# Reading a nanobody interface with acylphosphatase

Our target is acylphosphatase: MTYKFLVSGKVQGVWYRRFVSENAKKRGFKGYVKNLPDGKVEAVTNIENENRLKEFIEILKEGSPYSFVENIEYEQIPDIKFNDFEIRY

Our starting binder is this nanobody: EVQLQASGGGLVQPGGSLRLSCAASGITSRISFESWYRQAPGKQREVVATISSSGLTFYQDSVEGRFTISRDMAKNTVYLQMNSLKPEDTAVYFCNAIIKGVYRNEYWGQGTQVTVSS

The two are predicted to dock like this:
């Protein structure tokens, strides 16, 4: 299964993608994190079960030292296969 | 209230090592991030190293490979092992903790002086 996440709050200019990407890699997630023009962050990752979904949401909520997450919207999308976790631009 | 006490600073020769400690007390919530910052005379305070609640570590480029941040959960203490010290590492070092809940709370310890001089 593949999920898309839209994260709002203070999540750009605070190293959010760097911390999320490294944390996701350490926990074995495959996908990407990307800054959007409207100030949100998009993340897309393969999710195998509900426990992994909860774990990824925890990564997004923790973020980086000075980030602040106001909301996370997410939905299942058509499957995309990823081989690593990367920062996209 | 969370209180942080930094210690372990001192005078050391170039190439030497020091280990800084930051003991936390008054913790009522899980600490999200713990960091070491430093401030040299006439310069802005800068982050040196950060450890996340999951143990993920981040370093400033100028110290990567020389400094190691670690945490002892049983003692509520974060360490900064500083190896291969250079004169440019001379600064007051501060530990910092961030707790993220409904609000983000940030706490600072007192500084500990590190001086690297021949």
């Amino acid at each position: 299964m593949t999920y898309k996440f839209l994260v709002s709050g203070k999540v750009q200019g605070v190293w959010y993608r760097r911390f999320v990407s490294e944390n996701a890699k350490k926990r074995g997630f495959k996908g990407y994190v990307k800054n959007l023009p409207d100030g949100k962050v998009e993340a897309v990752t393969n999710i195998e079960n509900e426990n992994r979904l909860k774990e990824f949401i925890e990564i997004l909520k923790e973020g980086s030292p000075y980030s602040f997450v106001e909301n996370i919207e997410y939905e299942q999308i058509p499957d995309i296969k990823f081989n690593d976790f990367e920062i996209r631009y | 209230e969370v209180q942080l006490q930094a210690s372990g600073g001192g005078l050391v020769q170039p190439g030497g090592s020091l280990r800084l400690s930051c003991a936390a007390s008054g913790i009522t919530s899980r600490i999200s991030f713990e960091s070491w910052y430093r401030q040299a005379p006439g310069k802005q305070r800068e982050v040196v190293a950060t450890i996340s609640s999951s143990g993920l570590t981040f370093y400033q480029d100028s110290v990567e490979g020389r400094f190691t941040i670690s945490r002892d959960m049983a003692k509520n203490t974060v360490y900064l092992q500083m190896n291969s010290l250079k004169p440019e590492d001379t600064a007051v070092y501060f530990c910092n903790a961030i707790i993220k809940g409904v609000y983000r709370n940030e706490y600072w310890g007192q500084g500990t002086q590190v001086t690297v001089s021949s």

The site combines a helical surface, which includes the target's Arg18, Phe19, Glu22, Asn23, Lys26 and Glu62, with loops carrying Trp15 and the stretch from Gly63 to Ser67. The nanobody's CDR2 faces the helical side, CDR3 meets the loop around Pro65, and CDR1 lies between them. We number each chain sequentially, without an antibody scheme. All the structures and binding effects we discuss are computed, not measured.

## F58I

Changing the binder's Phe58 to isoleucine improves predicted binding. The CDR2 ring lies against the target's Arg18, Phe19 and Glu22; isoleucine keeps these partners and adds Trp15. Next door, the backbone of binder Tyr59 gains a hydrogen bond to Arg18, suggesting that a compact side chain lets the strand settle closer. We keep it.

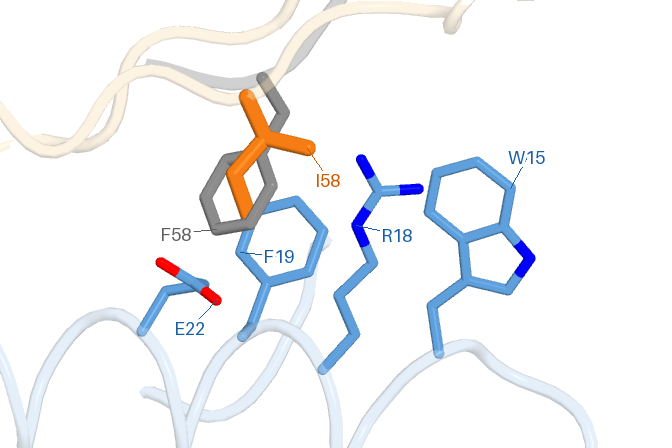
F58I beside target Trp15, Arg18, Phe19 and Glu22, with the old side chain gray, the new one orange and target residues blue. Here and below, any dashes link polar atoms that lie close in one sampled model; the description keeps to bonds found in a majority of the models.

## L56V

L56V, also in CDR2, is expected to help. Leucine touches the target's Phe19, Glu22 and Asn23, and valine only the latter two. However, binder Ser54 gains hydrogen bonds to Asn23 and Glu62, so the shorter side chain may let its polar neighbor approach. Val56 joins Ile58 in the best design so far.

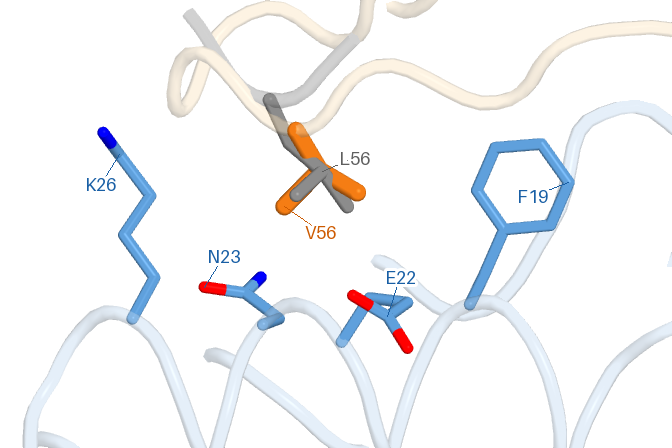
L56V with target Phe19, Glu22, Asn23 and Lys26.

## F33Q

With F33Q, predicted binding is sharply reduced. In CDR1, Phe33 spans the target's Phe19, Glu62, Ser64 and Pro65. The glutamine mutant cannot be placed reliably, so we have no new contacts to read. Plausibly, a flexible polar chain cannot replace a ring bridging helix and loop. Phe33 stays.

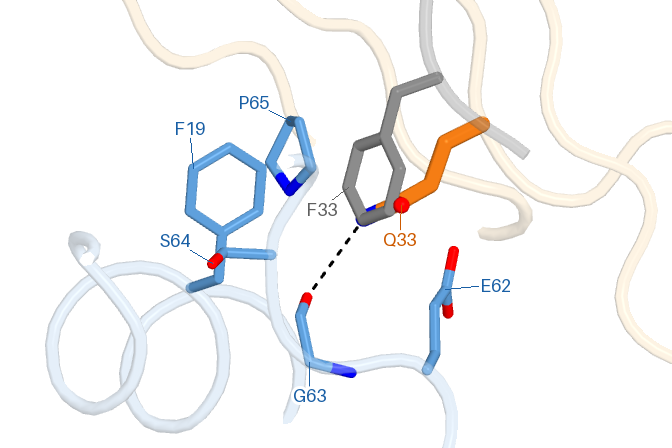
F33Q with target Phe19 and Glu62 through Pro65.

## I98T

I98T in CDR3 is expected to hurt. Isoleucine rests against the target's Pro65 and Tyr66, while threonine only grazes Pro65. Binder Lys100 trades its bond to the Ser67 side chain for one to the Pro65 backbone, and Arg104 leaves Tyr66. These two rings seem to need a larger nonpolar partner, so we retain isoleucine.

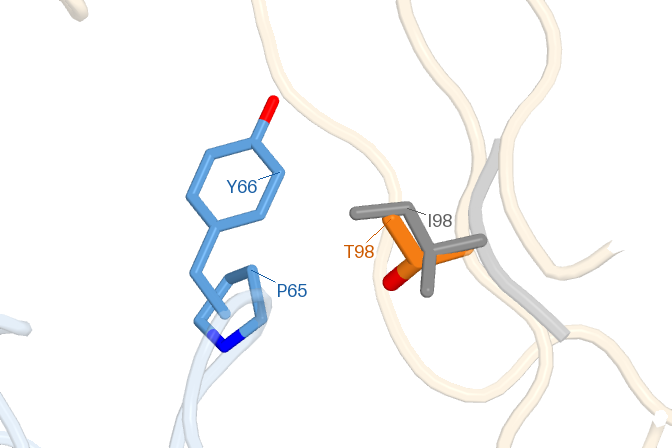
I98T with target Pro65 and Tyr66.

## F33Y

Tyrosine at position 33 reduces predicted binding. It preserves phenylalanine's contacts with the target's Phe19, Ser64 and Pro65 and adds hydrogen bonds to the backbone from Glu62 to Ser64, while binder Ser53 loses its bond to Glu62. Perhaps the new bonds do not repay the cost of accommodating a hydroxyl. We leave it out.

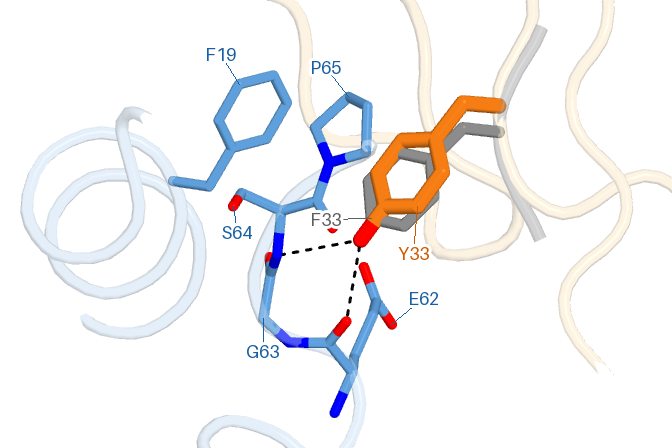
F33Y with target Phe19 and Glu62 through Pro65.

## I58F

Restoring Phe58, now alongside Val56, is expected to hurt. The ring reaches the target's Trp15, Arg18 and Phe19 but misses Glu22, which isoleucine touches. The bonds from binder Tyr59 to Arg18 and Ser54 to Glu62 also disappear, consistent with bulk holding CDR2 away. Ile58 remains.

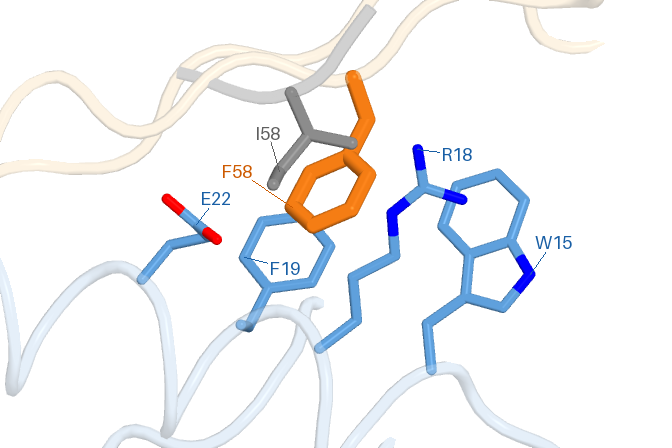
I58F with target Trp15, Arg18, Phe19 and Glu22.

## G55R

G55R leaves predicted binding essentially unchanged. Glycine in CDR2 only brushes the target's Lys26, and arginine does the same, so its length and charge find no evident use. We stay with glycine.

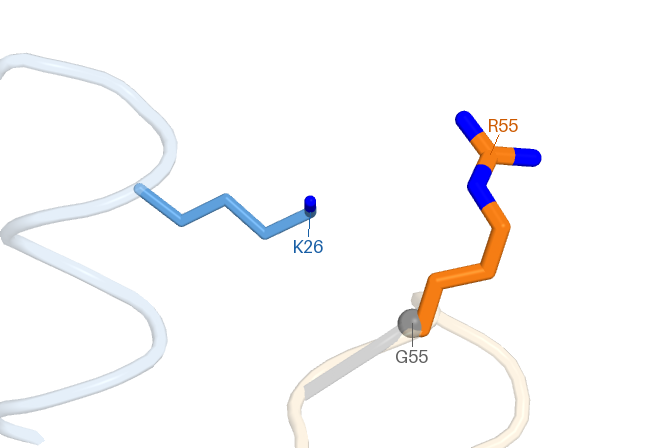
G55R near target Lys26.

## V102A

Predicted binding is about the same for V102A. Neither side chain at this CDR3 position holds a lasting contact. Binder Ile98 loses touch with the target's Pro65, and Arg104 with Tyr66, at no clear cost. The change is not adopted.

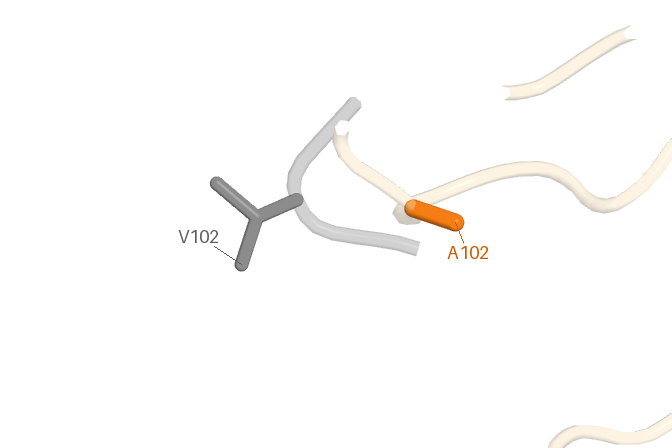
V102A, with the old binder overlaid on the new pose and no target residue near enough to draw.

## R30H

R30H in CDR1 is expected to make little difference. In this design neither arginine nor histidine engages the target consistently, which probably explains the tolerance. Arg30 stays.

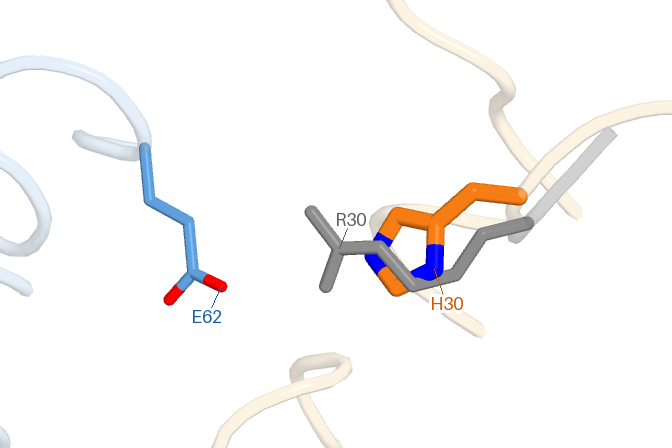
R30H with target Glu62.

## T50F and E106I

Together, T50F and E106I reduce predicted binding. In CDR2, phenylalanine extends threonine's contact with the target's Phe19 to Trp15 and Pro65. In CDR3, isoleucine still touches Tyr66 but cannot make glutamate's hydrogen bond to it. Binder Tyr37 also loses its bond to Tyr66, and Lys100 its bond to the Ser67 side chain. Lost polar pairing may outweigh added packing, but we cannot separate the changes, and we keep neither.

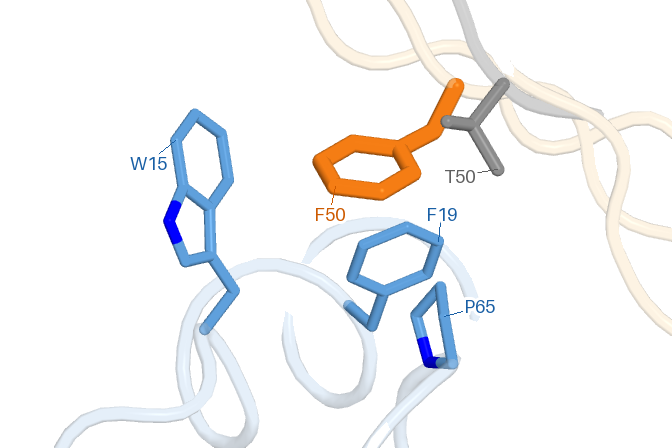
T50F with target Trp15, Phe19 and Pro65.

## G55S

With serine at position 55, predicted binding is again nearly unchanged. Like glycine, it merely skims the target's Lys26, and its hydroxyl finds no partner on the target. We pass over it.

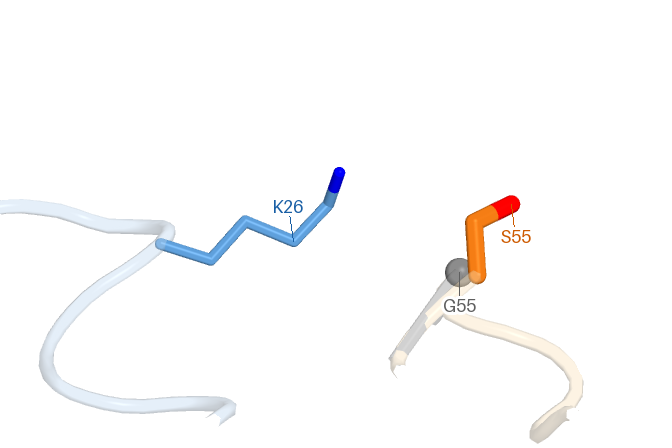
G55S near target Lys26.

## I58Y

I58Y is expected to hurt. Tyrosine behaves like phenylalanine, keeping the target's Trp15, Arg18 and Phe19 while losing Glu22, and binder Ser54 and Tyr59 lose the same bonds as before. Two aromatics with one pattern point toward ring size or shape as the problem. We hold on to isoleucine.

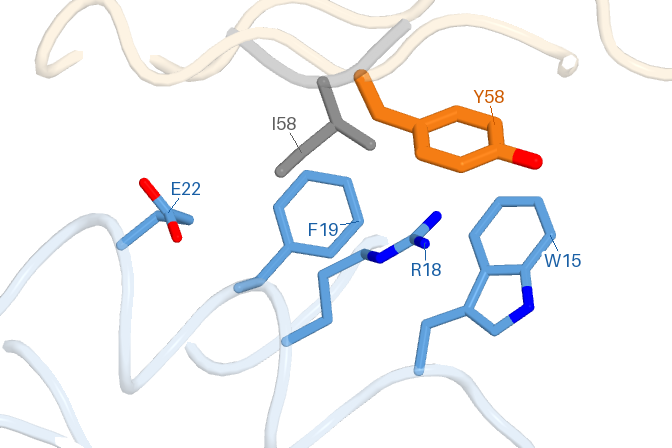
I58Y with target Trp15, Arg18, Phe19 and Glu22.

## G55Y and N96Y

The mutant combining G55Y and N96Y has reduced predicted binding. Tyr55, like glycine, hardly meets the target's Lys26. In CDR3, Tyr96 turns asparagine's glancing contact with Tyr66 into a hydrogen bond, but binder Glu106 stops lying against that ring. Crowding is possible, though neither change is tested alone. Both are dropped.

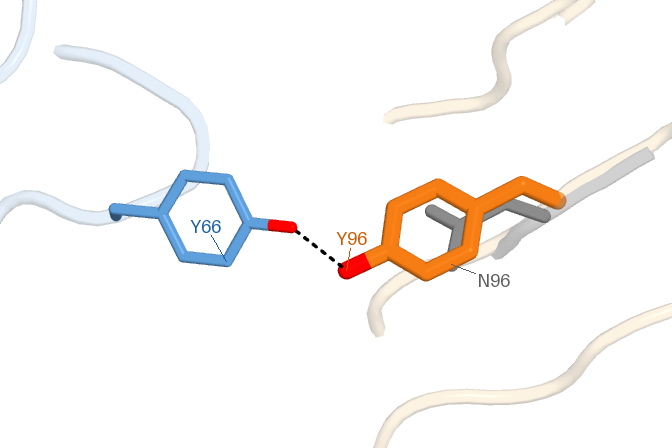
N96Y with target Tyr66.

## K100L

Predicted binding is greatly reduced by K100L. This CDR3 lysine lies along the target's Pro65 and hydrogen-bonds to the backbone of Glu62, Ser64 and Ser67, plus the Ser67 side chain. Leucine manages only a faint contact with Glu62. Binder Ser54 and Arg104 find new bonds, but Ile58 loses Glu22 and Ile98 loses Tyr66. Lysine's amino group, donating to several oxygens, appears to anchor the interface, and we preserve it.

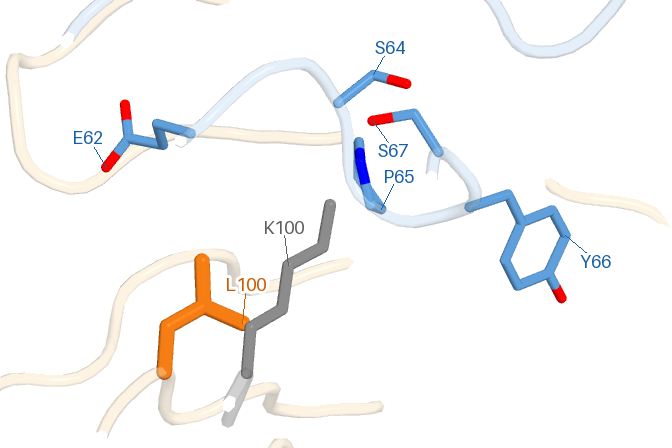
K100L with target Glu62 and Ser64 through Ser67.

## E34M

E34M has almost no effect on predicted binding. Although this CDR1 position adjoins Phe33, neither glutamate nor methionine makes sustained contact with the target. We leave Glu34 in place.

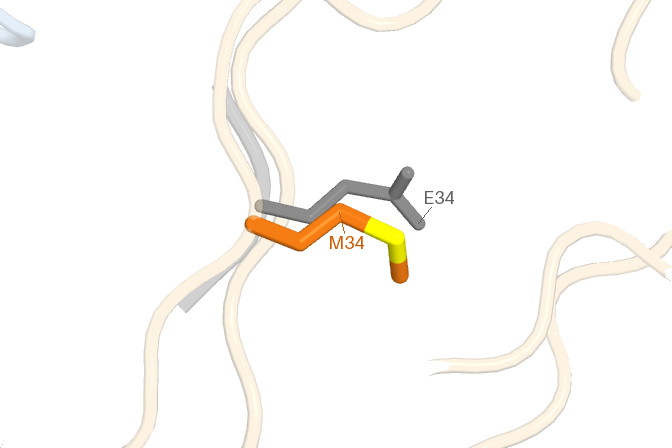
E34M, with no target residue near enough to draw.

## S52D and N105Y

S52D with N105Y improves predicted binding. In CDR2, serine only grazes the target's Glu62, whereas aspartate sits against Phe19 and hydrogen-bonds to Asn23, whose amide suits a carboxylate. Position 105 in CDR3 has no lasting contact before or after.

Nearby, binder Ser53 and Ser54 release Glu62, which now forms a salt bridge with Arg30. Val56 gains Phe19, and the Ser54 backbone bonds to Lys26. The contacts point toward Asp52, but without single mutants we cannot assign the credit. We carry both changes forward.

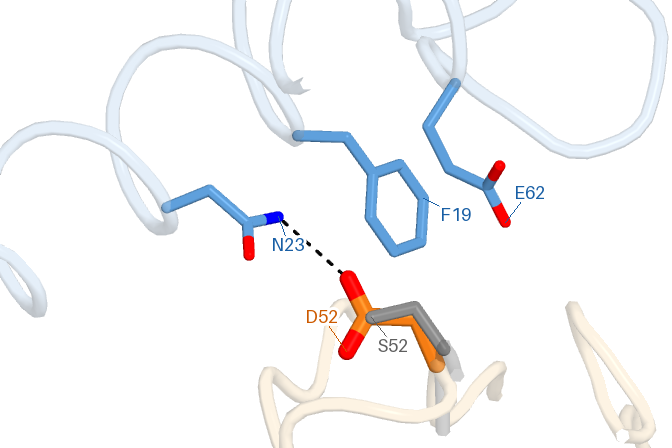
S52D with target Phe19, Asn23 and Glu62.

## S52D, L56V, F58I and N105Y together

This brings us to the best design overall: EVQLQASGGGLVQPGGSLRLSCAASGITSRISFESWYRQAPGKQREVVATIDSSGVTIYQDSVEGRFTISRDMAKNTVYLQMNSLKPEDTAVYFCNAIIKGVYRYEYWGQGTQVTVSS

Its predicted binding is greatly improved over the start, although the modelled interface is only moderately confident.

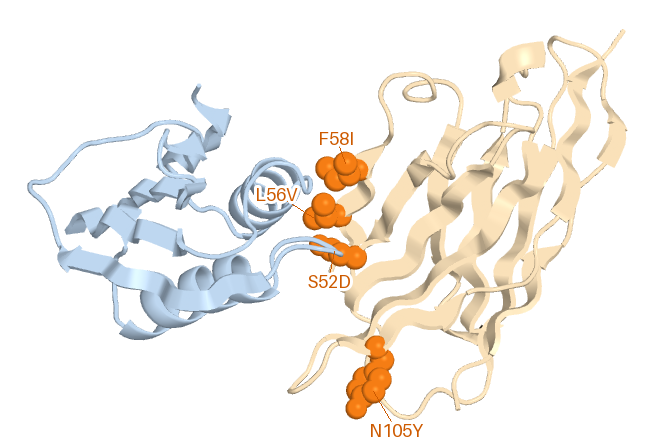
The final complex, with the target pale blue, the binder pale orange and side chains that differ from the start as orange spheres.

So what does this target want? The predictions favor two anchors: phenylalanine at binder position 33, bridging the target's Phe19 and Pro65, and lysine at 100, bonding to the Glu62 to Ser67 stretch. They also favor nonpolar Ile98 against Pro65 and Tyr66, with binder Tyr37 and Glu106 left to hydrogen-bond to Tyr66.

Along the helix, they favor compact, branched side chains at binder positions 56 and 58 and, more tentatively, aspartate at 52 facing the target's Asn23. The single changes tried at 30, 34, 55 and 102 offer little, though Arg30 ends up paired with Glu62. The predictions argue against aromatic rings at 58, polar replacements at 33 or 98, and a purely nonpolar side chain at 100.